Minibinder design against a Streptomyces methyltransferase domain-containing protein

The target was a methyltransferase domain-containing protein from Streptomyces, possibly a single domain of it. Its site consisted of helices and adjoining loops, with hydrophobic side chains set among several acidic ones.

Target sequence: MRTPTTSSPPGTATTEPSRAPSPTPWLQADMLEAARIQPGHRVLEIGSGGYNAALIAELVGPTGHVTTLDIDPVVTERAVRFLHETGYSQVSVVTADAEHLPSKVVPKGGFDAIVVTVDTWDLPWIDALCVGGRLVAPLRLHGCHWAIGFTKAKGVLHCNEPLPALCPACCRN

Starting binder, 77 residues: MSRIARAMFKVFLRMIRGATSPEYLREVMEMFEESYEQYMEEDRDSEDFDEEETERYVREIERDYAKRMRFLRRLEQ

The binder met this site mainly through its first two helices. All structures and outcomes here were computed, and no affinity was measured. Each trial made substitutions in the incumbent, the best binder so far.

Trial 1. Val11→Ala + Ser21→Asn + Tyr39→Trp shortened a helix 1 valine that lay against target Tyr51, Ala54, Leu55 and Tyr88. Binder Ser21, in a loop, grazed target Glu16, and binder Tyr39, in helix 2, had no stable partner. Introducing these substitutions greatly decreased predicted affinity. The alanine reached only target Ala54, the tryptophan met target Ala29, and the binder shifted. Lost hydrophobic packing was a likely cause.

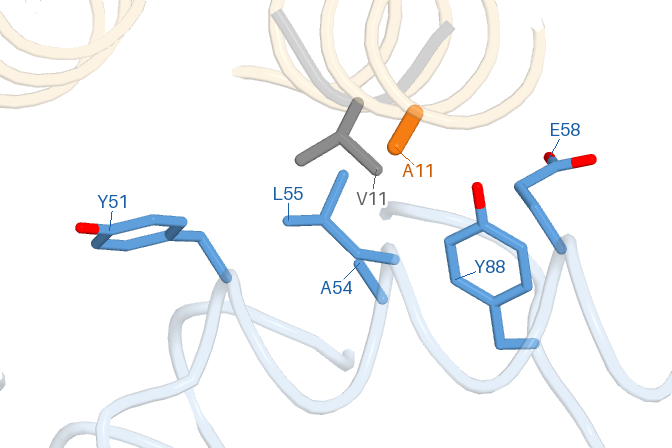
Val11→Ala, with the old side chain gray, the new one orange, and target Tyr51, Ala54, Leu55, Glu58 and Tyr88 blue. Dashes in these pictures mark polar contacts in a single prediction; the text follows the consensus of the predictions, so the two can differ.

Trial 2. Lys10→Tyr + Glu27→Val + Glu34→Phe + Gln38→Ile replaced a helix 1 lysine on target Glu58 and, in helix 2, two marginally engaged glutamates and a glutamine on target Trp26. Once altered, the binder was predicted to grip more loosely than the incumbent. The tyrosine and isoleucine kept the old partners, and the phenylalanine and isoleucine reached target Pro25. However, binder Ile4 left target Ala29, so the added packing may have displaced helix 1.

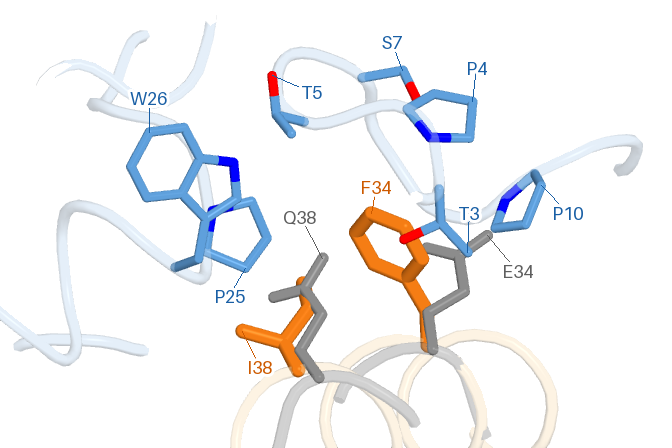
Gln38→Ile + Glu34→Phe near target Pro25 and Trp26, with the old binder laid onto the new pose.

Trial 3. Arg3→Asn + Arg26→Glu + Met31→Glu removed a helix 1 arginine that hydrogen-bonded to the backbone of target Ile37 and Leu59. In binder helix 2, Arg26 was free and Met31 touched target Pro21 and Tyr51. The variant was modelled as engaging less strongly than the incumbent. The asparagine only brushed target Leu59, and neither glutamate found a partner. Asparagine was probably too short to reach the backbone carbonyls.

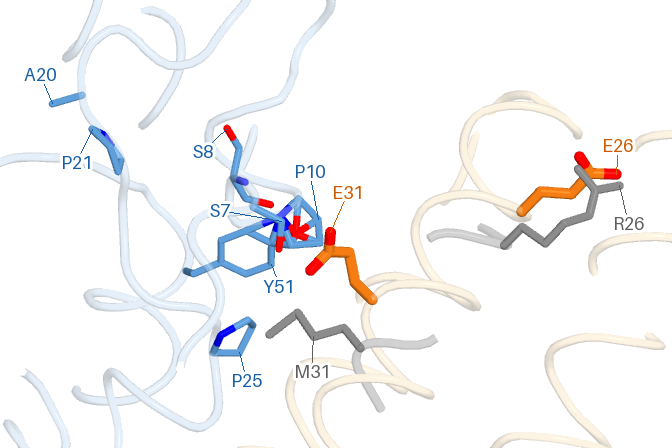
Met31→Glu + Arg26→Glu, with target Pro21, Pro25 and Tyr51.

Trial 4. Val11→Ile + Gly18→Tyr + Tyr24→Leu + Glu27→Gln enlarged the valine beside target Tyr51 and a glycine near target Glu85. The old tyrosine, in helix 2, rested on target Arg19 and Ala20, which the glutamate skimmed. These substitutions sharply lowered predicted affinity. The isoleucine added target Glu58 to the valine's partners, but the binder moved, losing other helix 1 contacts, and its positions 24 and 27 disengaged. Crowding at position 11 was one possible reason.

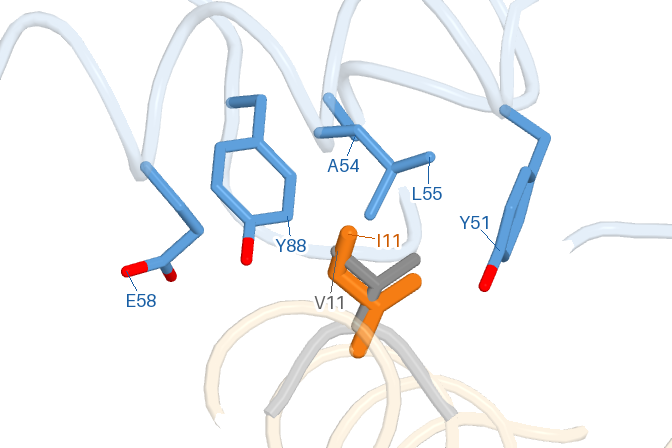
Val11→Ile among target Tyr51, Ala54, Leu55, Glu58 and Tyr88.

Trial 5. Arg3→Ser + Ile4→His + Met15→Ala + Glu42→Ala changed the backbone-binding arginine and two other helix 1 residues: the isoleucine on target Ala29, Leu32, Glu33 and Leu59, and the methionine on target Pro21, Tyr51 and Phe82. The helix 2 glutamate sat near the like-charged target Asp30. The expected grip became far looser than the incumbent's. The serine lacked the hydrogen bonds, the histidine missed target Ala29, and binder Ala15 made only glancing contact. These losses probably outweighed any relief of repulsion by binder Ala42, now on target Trp26.

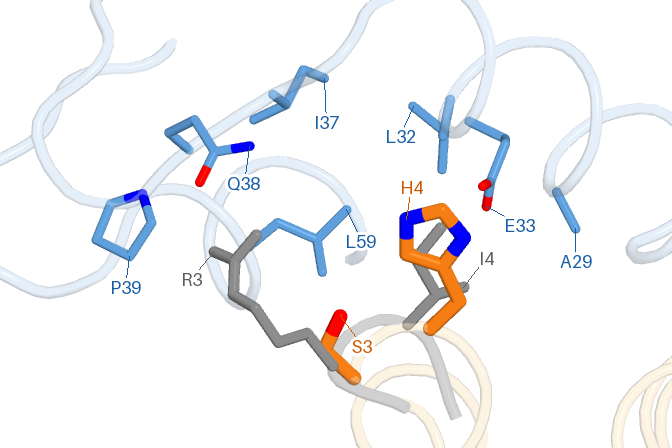
Ile4→His + Arg3→Ser, with target Ala29, Leu32, Glu33, Ile37 and Leu59.

Trial 6. Ala7→Val + Tyr24→Lys + Met31→Trp + Gln38→Met altered a helix 1 alanine on target Glu58 and helix 2 residues whose target partners included Arg19, Tyr51 and Trp26, respectively. The variant was predicted to engage about as strongly as the incumbent and was not kept. The valine added target Leu55 and Leu59, the tryptophan covered target Pro25 and Tyr51, and the methionine kept target Trp26. Packing lost at binder positions 3, 10 and 24 may have cancelled the gains.

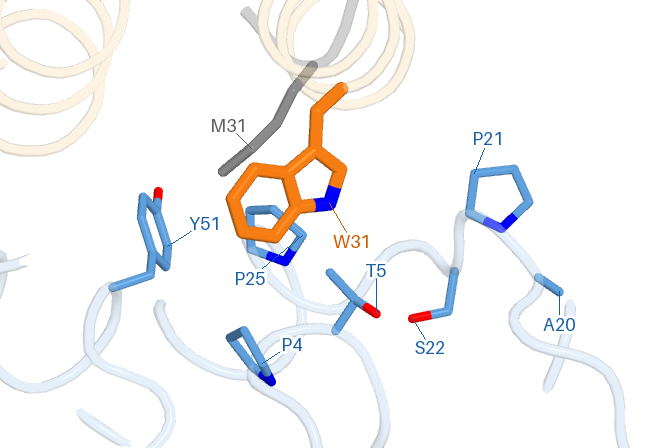
Met31→Trp, with target Pro21, Pro25 and Tyr51.

Trial 7. Phe12→Tyr + Thr20→Gln + Ser35→Thr changed a helix 1 ring on target Tyr51, a loop threonine hydrogen-bonded to target Glu16, and an unengaged helix 2 serine. Introducing them increased predicted affinity, and this variant became the incumbent. The tyrosine stayed on target Tyr51, the glutamine had no partner, and the new threonine grazed target Pro25. The binder settled differently, with its Met31 leaving target Tyr51. The contacts did not explain the gain.

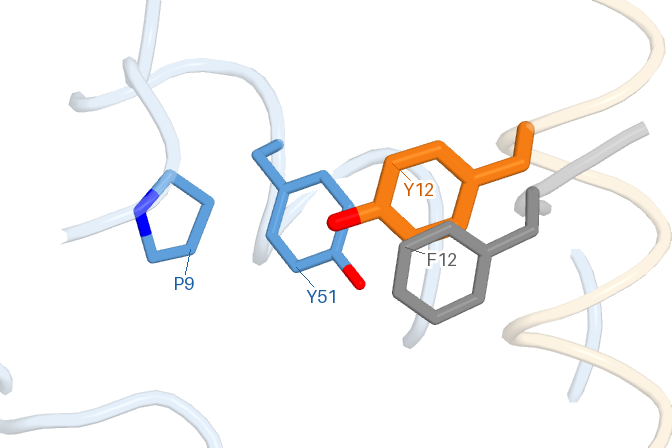
Phe12→Tyr, with target Pro9 and Tyr51.

Trial 8. Ile4→Val + Tyr24→His + Met31→Glu + Glu62→Arg trimmed the isoleucine beside target Leu32 and Leu59. Binder Tyr24 now only brushed target Phe82, while binder Met31 and Glu62, the latter in helix 3, were unengaged. With these changes, the computed grip roughly matched that of the incumbent, which stayed. The valine kept all the isoleucine's partners, the other new residues found none, and binder Ser2 hydrogen-bonded to target Glu33. A smaller aliphatic side chain apparently sufficed at position 4.

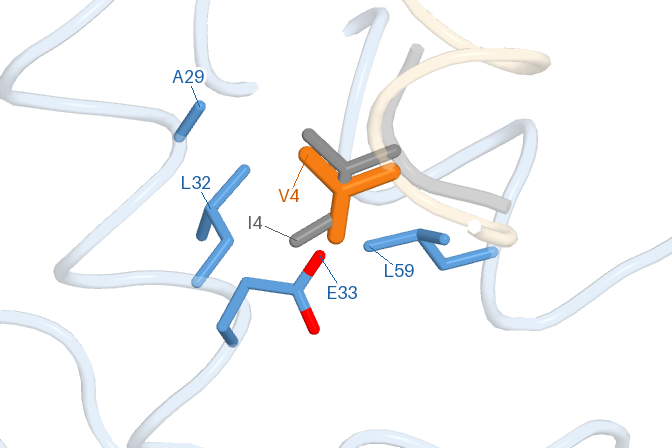
Ile4→Val among target Ala29, Leu32, Glu33 and Leu59.

Trial 9. Ala7→Pro + Arg14→Phe + Glu34→Asp replaced the alanine on target Glu58 and Leu59, a helix 1 arginine and a free glutamate. That arginine formed a salt bridge with target Glu58, hydrogen-bonded to the backbone of target Thr86 and Gly87, and lay against target Tyr88. The variant was predicted to engage far less strongly than the incumbent. It could not be placed reliably, leaving its contacts unknown. Proline may have disrupted the helix, and phenylalanine lacked arginine's polar chemistry.

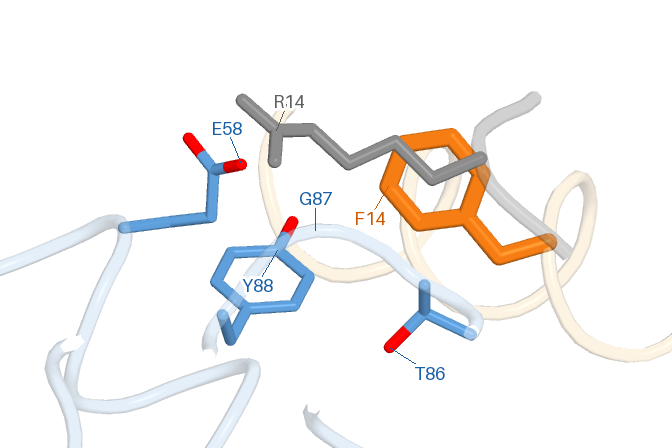
Arg14→Phe, with target Glu58, Thr86, Gly87 and Tyr88.

Trial 10. Arg3→Val + Ile4→Arg + Glu42→Pro exchanged the arginine bonded to target Ile37 and Leu59, the isoleucine beside target Leu32, and a glutamate now resting on target Trp26. These substitutions greatly reduced computed affinity. The new arginine formed a salt bridge with target Glu33 but left both target leucines, the valine lost the backbone bonds, and the proline had no partner. The ion pair seemingly could not repay those losses.

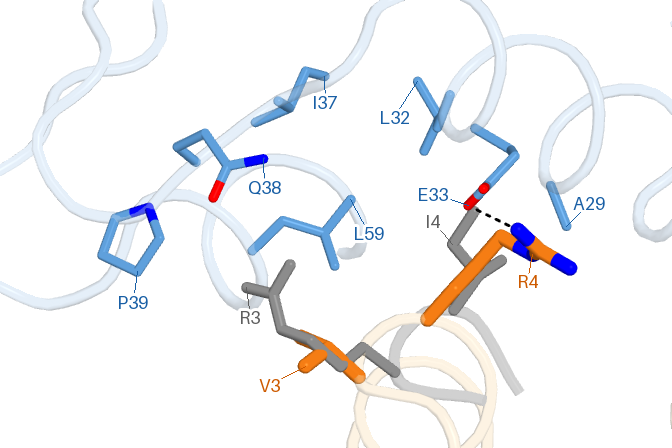
Ile4→Arg + Arg3→Val, with target Leu32, Glu33, Ile37 and Leu59.

Trial 11. Arg3→Trp + Glu34→Asp + Glu42→Met changed the same backbone-binding arginine, the free glutamate and the glutamate on target Trp26. Afterwards, the binder was expected to hold more loosely than the incumbent. The methionine kept target Trp26, and the tryptophan covered target Pro39 and Leu59, as arginine had, but without hydrogen bonds. This suggested that packing alone was insufficient at position 3.

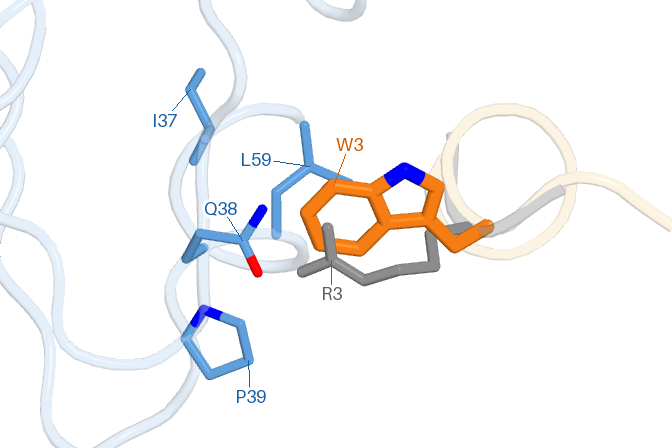
Arg3→Trp, with target Ile37, Gln38, Pro39 and Leu59.

Trial 12. Arg14→Ile + Glu34→Ile + Glu62→Val replaced two unengaged glutamates and the arginine linking target Glu58 to the backbone of target Thr86 and Gly87. The variant's modelled engagement was far weaker than the incumbent's. Binder Ile14 still touched target Thr86 and Tyr88 but made no polar bonds. That loss probably dominated, although binder Ile34 reached target Pro25 and binder Lys10 formed a salt bridge with target Glu58.

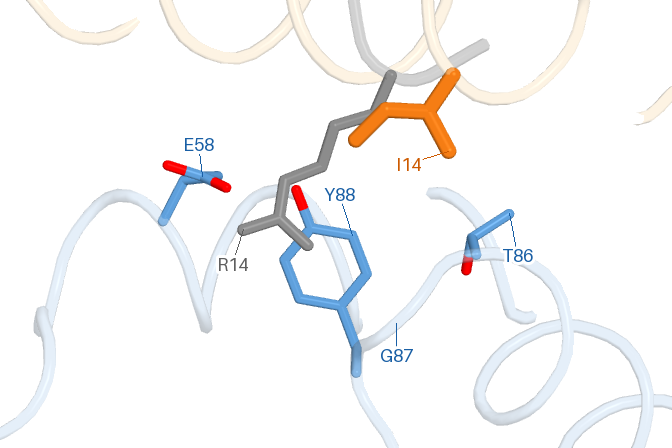
Arg14→Ile, with target Glu58, Thr86, Gly87 and Tyr88.

Trial 13. Glu27→Arg + Met31→Glu + Glu42→Leu + Asp43→Phe changed four helix 2 residues, of which only Glu42 had a steady partner, target Trp26. Introducing them raised predicted affinity, and the variant became the incumbent. Binder Arg27 and Glu31 formed salt bridges with target Glu16 and Arg19, respectively, while binder Tyr39, Leu42 and Phe43 gathered on target Ala29. Charge pairing and hydrophobic burial plausibly both helped, though neither was isolated. Binder Glu31 had found no partner in trials 3 and 8, so its pairing seemed to depend on its neighbours.

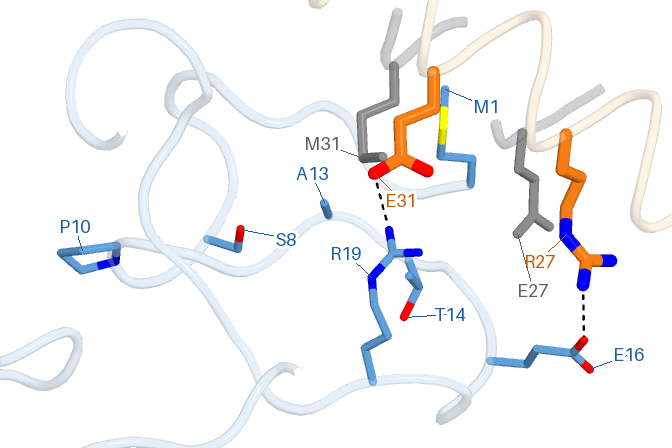
Met31→Glu + Glu27→Arg, with target Glu16 and Arg19.

Trial 14. Tyr12→Ser + Met15→Tyr + Glu30→Val + Tyr39→Leu altered two residues on target Tyr51, a free helix 2 glutamate and the tyrosine on target Pro25 and Ala29. Once they were made, the predicted grip was much looser than the incumbent's. The new tyrosine hydrogen-bonded to the backbone of target Tyr51, but the serine scarcely reached that residue, and binder Leu39 and Phe43 were off target Ala29. Lost aromatic packing and extra bulk at position 15 may have unseated the binder.

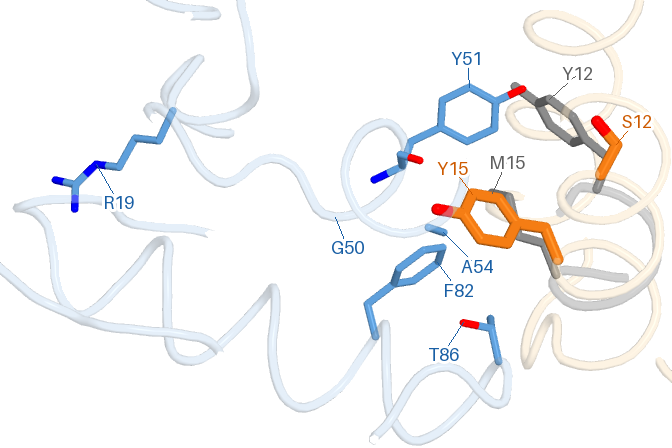
Met15→Tyr + Tyr12→Ser, with target Tyr51, Phe82 and Thr86.

Trial 15. Val11→Leu + Tyr12→Trp + Gly18→Asp + Gln38→Ile changed two residues on target Tyr51, the glycine near target Glu85, and a glutamine now hydrogen-bonded to the backbone of target Trp26. The variant was computed to engage far less strongly than the incumbent. The leucine kept the valine's partners and the tryptophan hydrogen-bonded to target Tyr51, but the isoleucine lacked the backbone bond and binder Arg14 lost its bond to target Tyr88. Added bulk may have displaced helix 1, and target Glu85 may have repelled the aspartate.

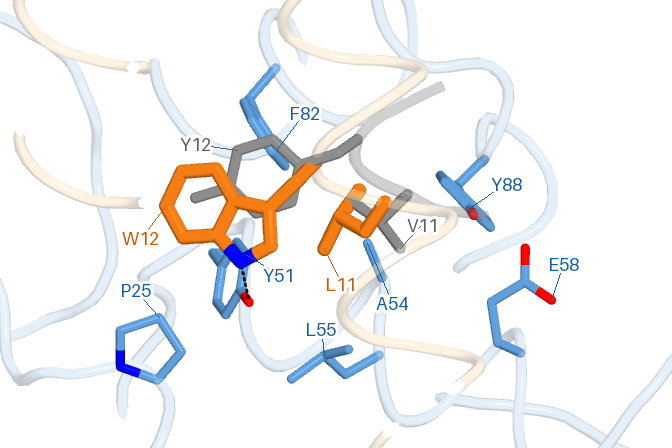
Val11→Leu + Tyr12→Trp, with target Tyr51, Ala54, Leu55 and Tyr88.

Trial 16. Arg3→Pro + Ile4→Tyr + Tyr12→Leu + Met15→Ile replaced one helix 1 pair on target Leu59 and another on target Tyr51. These substitutions steeply decreased predicted affinity. The proline lost the backbone bonds, the tyrosine missed target Ala29, and the leucine disengaged, although the new isoleucine kept target Tyr51 and Phe82. Binder Gln38 and Tyr39 also left target Pro25, suggesting that the disturbance spread to helix 2.

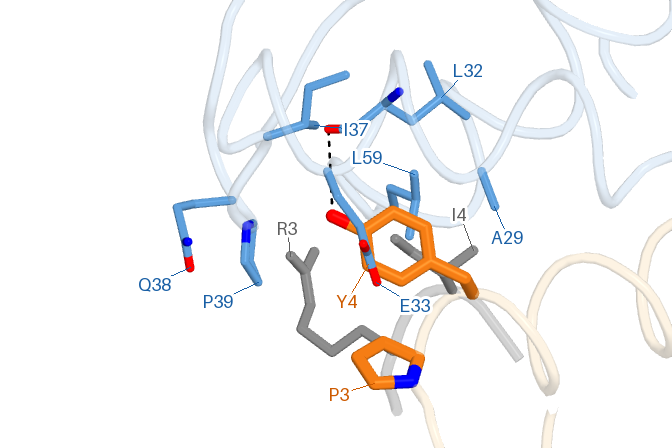
Ile4→Tyr + Arg3→Pro, with target Ala29, Leu32, Glu33, Ile37 and Leu59.

Trial 17. Ile4→Asp + Arg14→Asn + Glu31→Arg + Tyr39→Trp changed two residues touching target Ala29 and the salt-bridge partners of target Glu58 and Arg19. So modified, the binder was expected to grip far more loosely than the incumbent. No dependable bound structure emerged. Possible causes included the shortened side chain at binder position 14 and like charges placed near target Glu33 and Arg19.

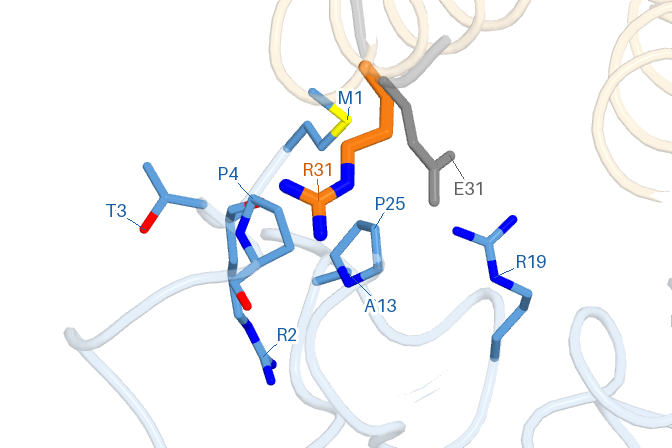
Glu31→Arg, with target Ala13, Arg19 and Pro25 and the variant laid onto the earlier design's pose.

The best design overall came from trial 13 and had a confidently predicted interface. It carried Phe12→Tyr + Thr20→Gln + Ser35→Thr from trial 7, together with Glu27→Arg + Met31→Glu + Glu42→Leu + Asp43→Phe.

Final binder: MSRIARAMFKVYLRMIRGAQSPEYLRRVMEEFEETYEQYMELFRDSEDFDEEETERYVREIERDYAKRMRFLRRLEQ

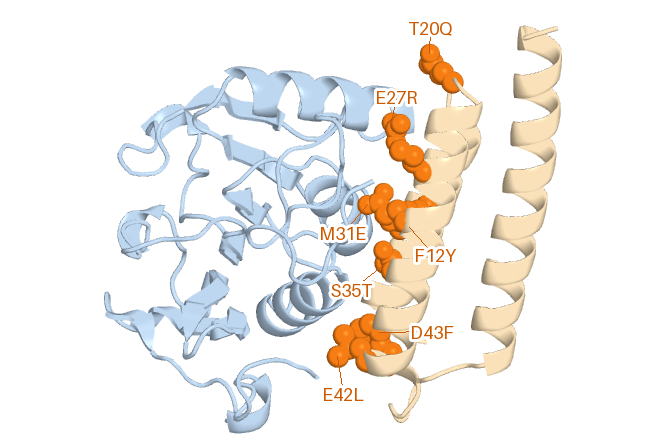
The final complex, with the target pale blue, the binder pale orange, and side chains that differ from the start as orange spheres.

The predictions favored a first helix held by binder Arg3, bonded to the backbone of target Ile37 and Leu59, and binder Arg14, bonded to target Glu58 and Thr86 through Tyr88. Along that helix they favored isoleucine or valine at position 4, valine at 11, and tyrosine at 12 with methionine at 15 against target Tyr51. On helix 2 they favored binder Arg27 and Glu31 opposite target Glu16 and Arg19, binder Gln38 on target Trp26, and binder Tyr39, Leu42 and Phe43 around target Ala29.

They disfavored replacing binder Arg3 or Arg14, resizing position 11, putting charged or aromatic residues at position 4, and adding proline to the contact helices. Extra hydrophobic contacts did not rescue variants that lost either arginine. Because substitutions always came in groups, each positional preference remained an inference.